# Substitutions in an antibody Fv against a sigma factor-like DNA-binding protein

The target was the sigma factor-like helix-turn-helix DNA-binding protein from Enterobacterales.

Target sequence: MFDPSITERLEGAFPELSKKQLEVSTLYALGASYDVIAESCHLSPSTVKTYLKRSTKSLNLESNDALRTAILLRSFLLVINK

Starting Fv, with heavy (HC) and light (LC) chains each numbered sequentially: VH: QVQLQESGPGLVKPSETLSLTCTVSGFDIGDYQLHWVRQAPGKGLEWLGVIAFDGMTHYNTPFTSRLTISVDTSKNQFSLKLSSVTAADTAVYYCARLSSHALEHWGQGTLVTVSS VL: EIVLTQSPDFQSVTPKEKVTITCRASQSIDEDLHWYQQKPDQSPKLLIKHASTLVSGIPSRFSGSGSGTDFTLTINSLEAEDAATYYCQQSDQIPSTFGQGTKLEIK

Structure prediction before any mutation:
Amino acid sequence: MFDPSITERLEGAFPELSKKQLEVSTLYALGASYDVIAESCHLSPSTVKTYLKRSTKSLNLESNDALRTAILLRSFLLVINK
Amino acid sequence: QVQLQESGPGLVKPSETLSLTCTVSGFDIGDYQLHWVRQAPGKGLEWLGVIAFDGMTHYNTPFTSRLTISVDTSKNQFSLKLSSVTAADTAVYYCARLSSHALEHWGQGTLVTVSS
Amino acid sequence: EIVLTQSPDFQSVTPKEKVTITCRASQSIDEDLHWYQQKPDQSPKLLIKHASTLVSGIPSRFSGSGSGTDFTLTINSLEAEDAATYYCQQSDQIPSTFGQGTKLEIK
């Protein structure tokens, strides 16, 4: 199971995102398909699309590709700076 | 044991800068968001802003020009500065740590009175 | 900005009775709604997170429900120590916002 401090660190890096937005966006950034995300989060695929759109808007980004990059980069830089 | 403690002057003159410190213990300051919330006497809670552990900040809209939130990891401290204060800024000021996307841990609060 | 409107503003209640407090959001916030209890001269205390998840150590007489725009905090058998002001808070969007509060007194 995930170390609670790792979980807290990830949420700590994204004050712009709600809990579900972060969960969905993190799986998306790791390469999960909409169907995999939907199954994992107990959502419909259309709801997954909605969360990704809202996450992108909350981060003031232009696309889902930018969302993936932002999630991965911000998470990676925080680990490196430790 | 997670602890947060606000400190600072209890009295600030109008037009000056209100400056507060939140000293934390019982957790790694580099892992968590910290939020500032205030409460005017007899009134409700008002969210002021947040600082992420990397120093990124977001402020409530009315405060974007006057509020600065910062962190000093070497001192286990977060700071709040609110410039150009008026009597409307008289309130109890709280710092609170986010856990599971909710404000689970709060300081005891410190009253700041803005008066001549 | 998301406005949270609580109802009622004030309620006086007999011990052992069921109490219901509502919070209505000006737009959908999914389940990103949290409930806090604040007693006089104390800091707020988290009761319920994400609309319905009871925080560890909080008595089971407290419960929450709702999603979208309409949320409810329920106290199923009111105790004397439950006299306090209750606030809802949304974490769906920055800026985060609180409801105006509901003051609960015990007869």
């Amino acid at each position: 199971m995930f170390d609670p401090s790792i979980t807290e660190r990830l949420e700590g890096a994204f004050p712009e995102l709600s809990k579900k937005q972060l969960e969905v966006s993190t799986l998306y950034a790791l390469g999960a398909s909409y169907d995999v995300i939907a199954e994992s989060c107990h959502l419909s695929p259309s709801t997954v699309k909605t969360y990704l759109k809202r996450s992108t808007k909350s981060l003031n980004l232009e696309s889902n590709d930018a969302l993936r990059t932002a999630i991965l980069l911000r998470s990676f830089l925080l680990v490196i700076n430790k | 044991q997670v602890q947060l403690q606000e400190s600072g002057p209890g009295l600030v003159k109008p037009s000056e800068t209100l400056s507060l410190t939140c000293t934390v213990s019982g957790f790694d300051i580099g892992d968590y968001q910290l939020h500032w919330v205030r409460q005017a006497p007899g009134k409700g809670l008002e969210w002021l802003g947040v600082i992420a552990f990397d120093g990124m900040t977001h402020y409530n809209t009315p405060f974007t020009s006057r509020l600065t939130i910062s962190v000093d990891t070497s001192k286990n401290q977060f700071s709040l500065k609110l410039s150009s204060v008026t009597a409307a800024d008289t309130a109890v000021y709280y710092c609170a740590r986010l856990s599971s996307h909710a404000l689970e841990h709060w300081g005891q609060g410190t009253l700041v009175t803005v008066s001549s | 900005e998301i406005v949270l409107t609580q109802s009622p503003d004030f309620q006086s209640v007999t011990p052992k009775e069921k109490v219901t407090i509502t919070c209505r959001a000006s737009q959908s916030i999914d389940e990103d709604l949290h409930w806090y209890q604040q007693k006089p001269d104390q800091s707020p205390k988290l009761l319920i997170k994400h609309a319905s998840t009871l925080v560890s150590g909080i008595p089971s007489r407290f419960s929450g429900s709702g999603s979208g725009t309409d949320f409810t905090l329920t106290i199923n058998s009111l105790e004397a120590e439950d006299a306090a002001t209750y606030y809802c808070q949304q974490s769906d969007q920055i800026p985060s916002t609180f409801g105006q509060g509901t003051k609960l007194e015990i007869k």

Every structure and binding outcome here came from computation rather than experiment.

1. HC p.Phe53Leu appeared to boost predicted binding. In CDR-H2, leucine kept the phenylalanine's contacts with target Gly12, Ala13 and Leu78 and added a backbone-to-backbone hydrogen bond with Gly12. The smaller side chain may have let the loop settle closer, although HC Met56 lost contact with target Pro15 and Glu16. This variant became the parent sequence.

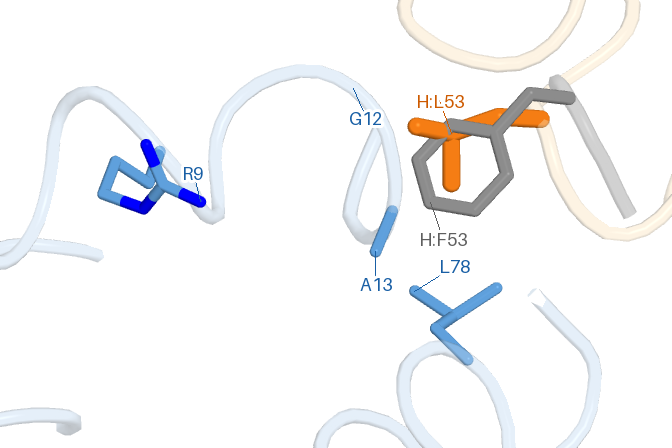
HC p.Phe53Leu, with the old side chain gray, the new one orange, and target Arg9, Gly12, Ala13 and Leu78 blue. Throughout, dashed lines are the polar contacts of just the one model drawn; the text follows the consensus of the predictions, so the two can differ.

2. The HC p.Leu98Tyr/p.His101Leu variant was predicted to engage the target less strongly than the parent sequence did. In CDR-H3, Tyr98 only grazed target Glu11, against which leucine had packed. HC Leu101 still touched target Glu11 and Lys19 but lost the histidine's side-chain and backbone hydrogen bonds to Glu11, a plausible cost. Neither substitution was kept.

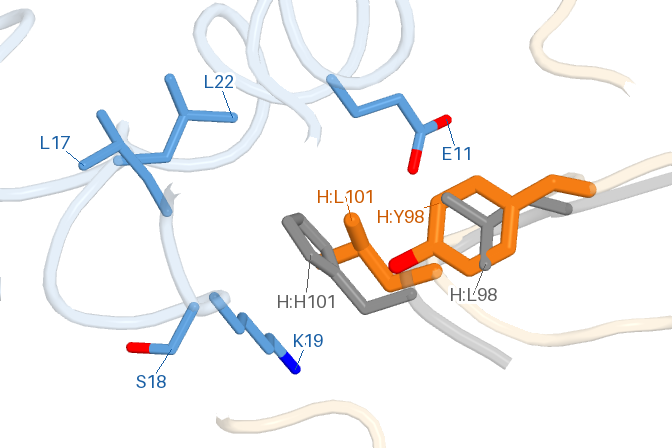
HC p.Leu98Tyr/p.His101Leu beside target Glu11, Ser18 and Lys19.

3. The modelled complex with HC p.Asp31Ile/p.Leu53Tyr was about as tight as that with the parent sequence, which was retained. CDR-H1 position 31 traded a salt bridge to target Lys82 for packing against Arg9. HC Tyr53 kept target Ala13 and Leu78 but lost the packing and hydrogen bond at Gly12. Gains and losses may have cancelled.

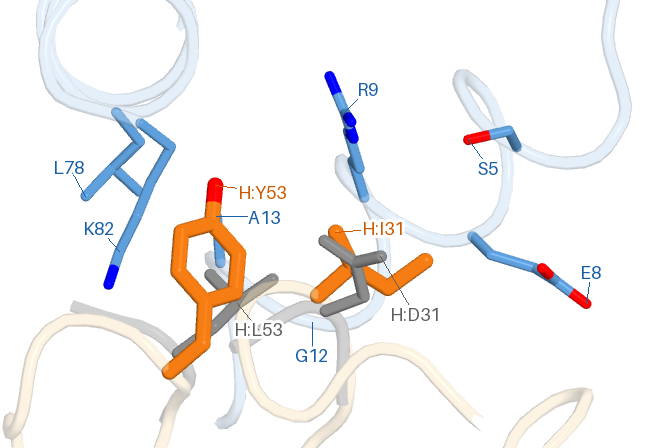
HC p.Asp31Ile/p.Leu53Tyr with target Arg9, Gly12, Ala13, Leu78 and Lys82.

4. Binding was computed for HC p.Gln33His/LC p.Asp32Gln, which hurt it severely. No reliable pose emerged. HC Gln33 had hydrogen-bonded to the target's Glu11 backbone and rested against Gly12 and Pro15, whereas LC Asp32 had only brushed target Ser18 and Lys19. That made the HC substitution the likelier, though unproven, cause. Both were dropped.

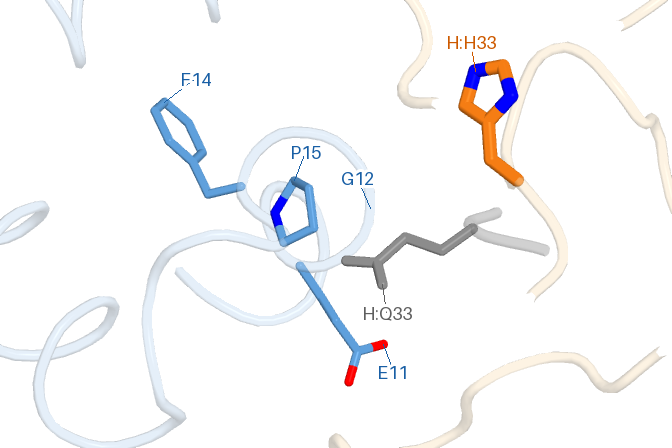
HC p.Gln33His laid onto the parent's pose, near target Glu11, Gly12 and Pro15.

5. In predicted binding, the HC p.Gly30Thr/LC p.Ile94Leu variant was improved. HC Thr30 hydrogen-bonded to target Lys82, where glycine had made no stable contact. Nearby, HC Asp28 gained a salt bridge to that lysine, and HC Asp31 packed against target Arg9. LC Leu94, in CDR-L3, touched target Pro15 and Glu16 as isoleucine had. The new contacts lay in CDR-H1, but neither substitution was tested alone. Both entered the parent sequence.

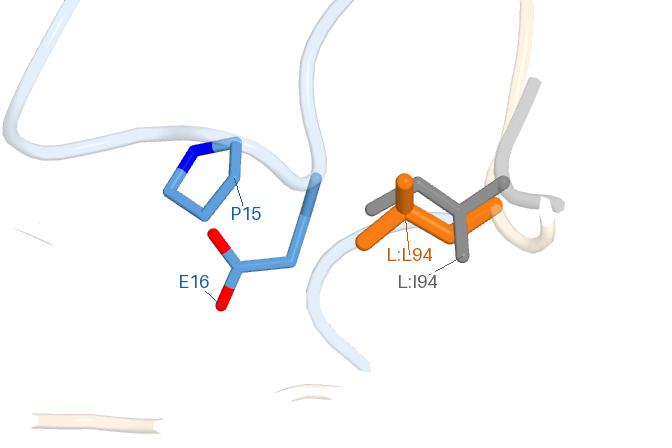
LC p.Ile94Leu beside target Pro15 and Glu16.

6. Against the target, HC p.Leu53Phe was predicted to perform far worse than the parent sequence. The restored ring touched target Ala13 and Leu78 but gave up Arg9 and Gly12, including the backbone hydrogen bond. HC Tyr32 also lost target Glu8, while HC Met56 gained Arg74. As in trial 1, leucine seemed to seat this loop better, and it stayed.

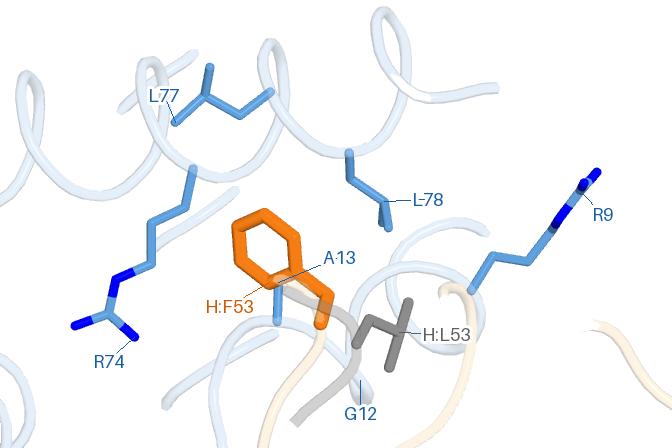
HC p.Leu53Phe with target Arg9, Gly12, Ala13 and Leu78.

7. HC p.Ala52Arg appeared to compromise predicted binding badly and was discarded. The CDR-H2 alanine had rested its methyl group on target Pro15. The variant could not be placed with confidence, perhaps because a long, charged side chain had no room there.

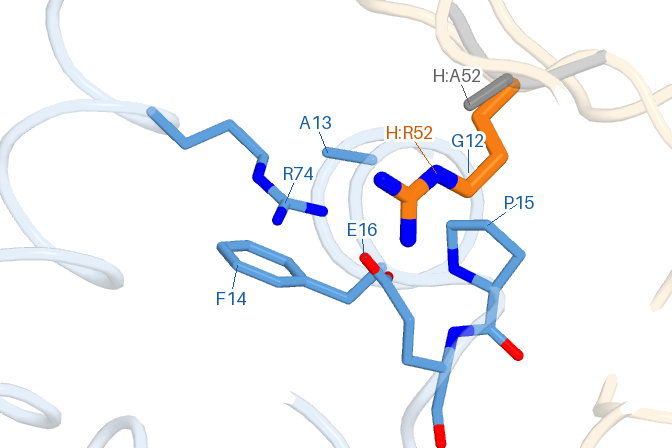
HC p.Ala52Arg laid onto the parent's pose, near target Gly12, Pro15 and Arg74.

8. The LC p.Leu94Phe variant was predicted to engage the target far less strongly than the parent sequence did. Leucine and isoleucine had both fitted against target Pro15 and Glu16, but phenylalanine gave no dependable complex. The site probably suited an aliphatic side chain better than a rigid ring, and leucine remained.

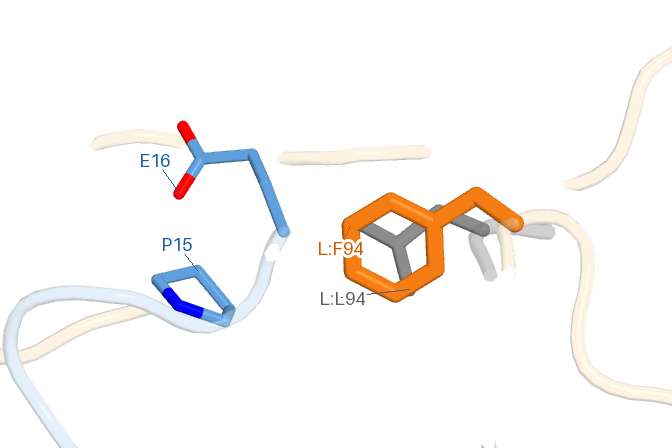
LC p.Leu94Phe beside target Pro15 and Glu16.

9. The complex with HC p.Ala52Tyr was computed to be much weaker than that with the parent sequence. Replacing the small contact on target Pro15 again left the pose uncertain. Since tyrosine is uncharged, bulk seemed the problem it shared with arginine. Alanine was kept.

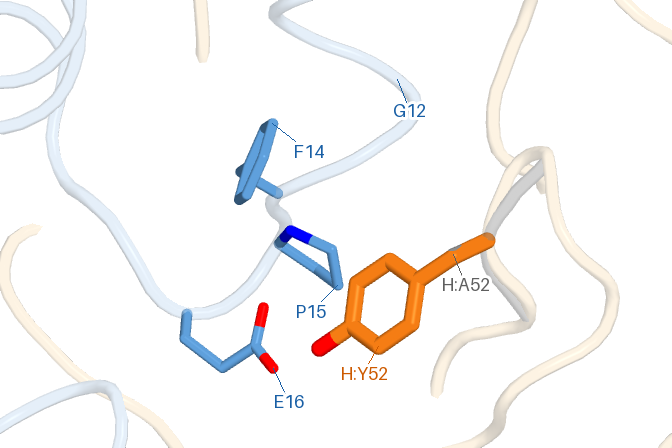
HC p.Ala52Tyr laid onto the parent's pose, near target Gly12, Phe14 and Pro15.

10. Binding was modelled for HC p.Gln33Leu/p.Asp54Leu, which weakened it. HC Leu33 kept target Gly12 but lost Pro15 and, lacking an amide, the hydrogen bond to the Glu11 backbone. HC Leu54 extended its position's contact from target Leu78 to Arg74 and Leu77, and CDR-H3 gained hydrogen bonds to target Glu8. These additions apparently could not replace the glutamine, and the pair was dropped.

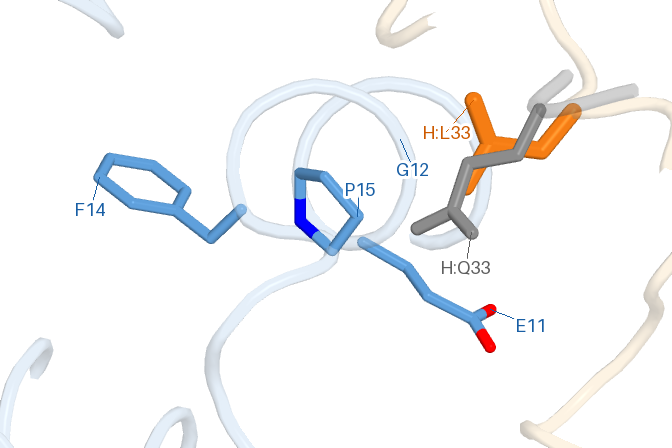
HC p.Gln33Leu with target Glu11, Gly12 and Pro15.

11. In predicted binding, the HC p.Tyr32Ile variant was impaired. Tyrosine had lain against target Glu8, whereas the shorter isoleucine merely skimmed Gly12. HC Asp28 lost its bridge to target Lys82, and HC Leu53 exchanged target Arg9 and Gly12 packing for Arg74, suggesting that the ring helped position its neighbours. Tyrosine stayed.

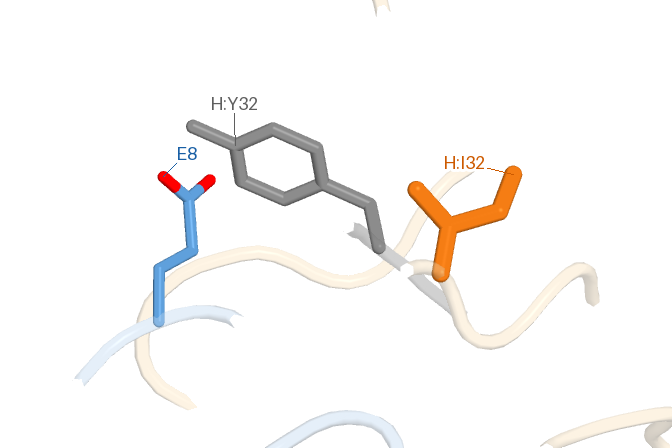
HC p.Tyr32Ile beside target Glu8.

12. Against the target, HC p.Leu53Phe/p.Ser100Asp was predicted to perform worse than the parent sequence. HC Phe53 again lost target Arg9 and Gly12. HC Asp100 kept serine's backbone hydrogen bond to target Glu11 and formed a salt bridge with Lys19, but brought its negative charge near that glutamate. The drop was smaller than in trial 6, so aspartate may have partly compensated. Neither substitution was kept.

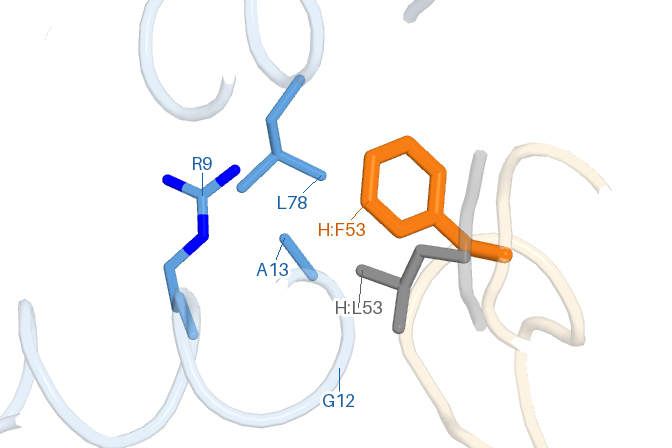
HC p.Leu53Phe near target Arg9, Gly12, Ala13 and Leu78.

13. HC p.Thr30Asp/p.Ala52Met/p.Asp54Trp appeared to compromise predicted binding severely and was discarded. The old residues had contacted target Lys82, Pro15 and Leu78, respectively, but no trustworthy pose showed what the new ones did. Crowding at HC position 52 would fit trials 7 and 9, though the effects were not separated.

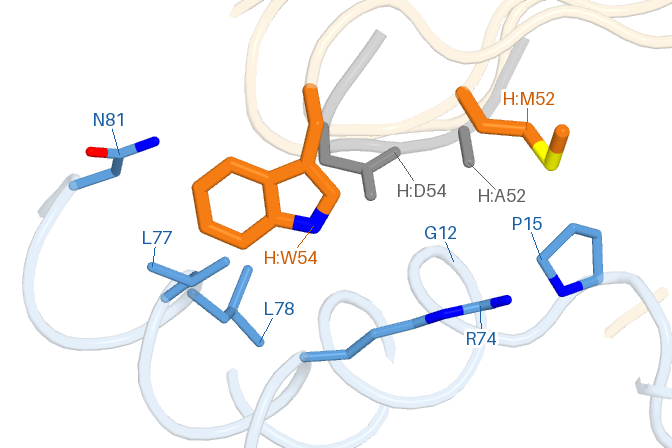
HC p.Ala52Met/p.Asp54Trp with target Pro15, Arg74, Leu78 and Asn81.

14. The HC p.Ala52Gly/HC p.Ser99Arg/LC p.Asp32Ala variant was predicted to engage the target far less strongly than the parent sequence did. Without its methyl group, HC position 52 scarcely reached target Pro15, and LC Ala32 lost the faint contacts with target Ser18 and Lys19. Salt bridges formed from the formerly peripheral HC position 99 to target Glu8 and from HC Asp54 to target Arg74. Lost packing or a looser loop may have outweighed them. Nothing was carried forward.

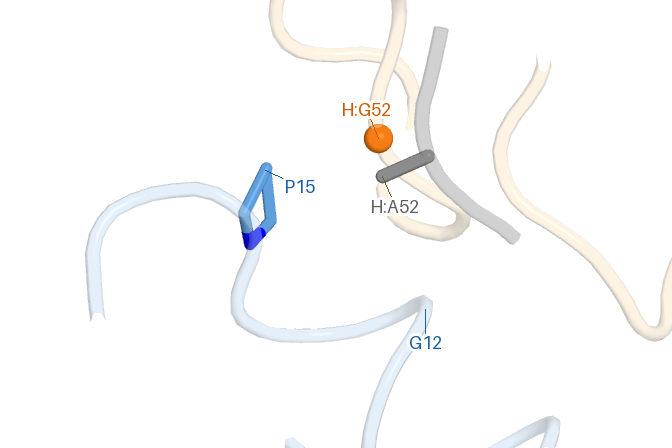
HC p.Ala52Gly beside target Gly12 and Pro15.

15. The modelled complex with HC p.Asp31Ile/p.Leu53Phe/p.Asp54Glu was tighter than that with the parent sequence. HC Ile31 still packed against target Arg9, although CDR-H1 lost its salt bridges to Arg9 and Lys82. HC Phe53 left target Arg9 and Gly12 but added Leu77 to Ala13 and Leu78. The longer HC Glu54 traded target Leu78 for a hydrogen bond to Asn81, and HC Met56 gained target Pro15 and Arg74. Since phenylalanine alone had hurt, its new neighbours probably compensated or changed its fit. All three were kept.

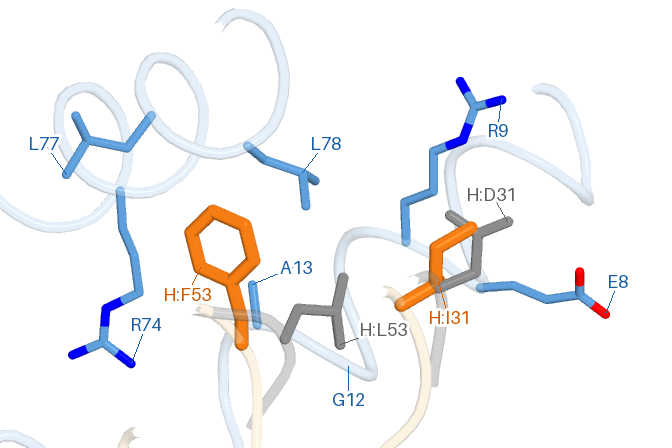
HC p.Asp31Ile/p.Leu53Phe with target Arg9, Ala13, Leu77 and Leu78.

Trial 15 gave the best design overall: VH: QVQLQESGPGLVKPSETLSLTCTVSGFDITIYQLHWVRQAPGKGLEWLGVIAFEGMTHYNTPFTSRLTISVDTSKNQFSLKLSSVTAADTAVYYCARLSSHALEHWGQGTLVTVSS VL: EIVLTQSPDFQSVTPKEKVTITCRASQSIDEDLHWYQQKPDQSPKLLIKHASTLVSGIPSRFSGSGSGTDFTLTINSLEAEDAATYYCQQSDQLPSTFGQGTKLEIK

It differed from the start by HC p.Gly30Thr/p.Asp31Ile/p.Asp54Glu and LC p.Ile94Leu. Its predicted binding was far better, with an interface modelled at moderate confidence.

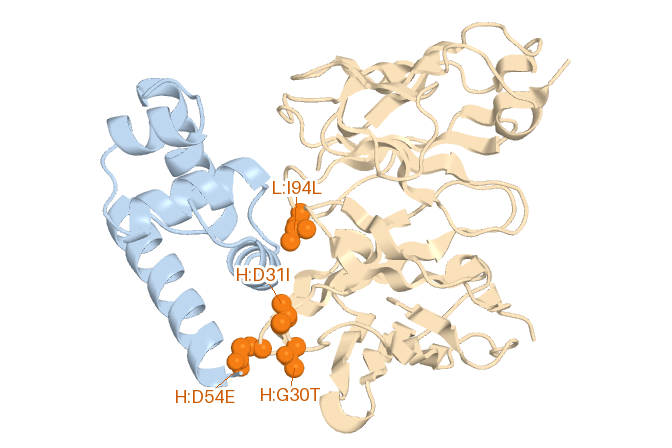
The final complex, with the target pale blue, the binder pale orange and side chains that differ from the start as orange spheres.

The predictions favored a close fit around target Pro15, with alanine at HC 52 and an aliphatic residue at LC 94. They also favored hydrogen-bonding HC Gln33 and His101 at target Glu11, and aromatic HC Tyr32 at target Glu8. HC 53 suited a hydrophobic side chain against target Ala13 and Leu78: leucine when changed alone, or phenylalanine alongside HC Ile31 and Glu54. HC His58 held target Glu16, and LC Asp30 held target Tyr51 and Arg54, though neither binder residue was varied. The predictions disfavored bulk at HC 52, phenylalanine at LC 94 and variants that gave up hydrogen bonds to target Glu11, and extra salt bridges did not reliably help.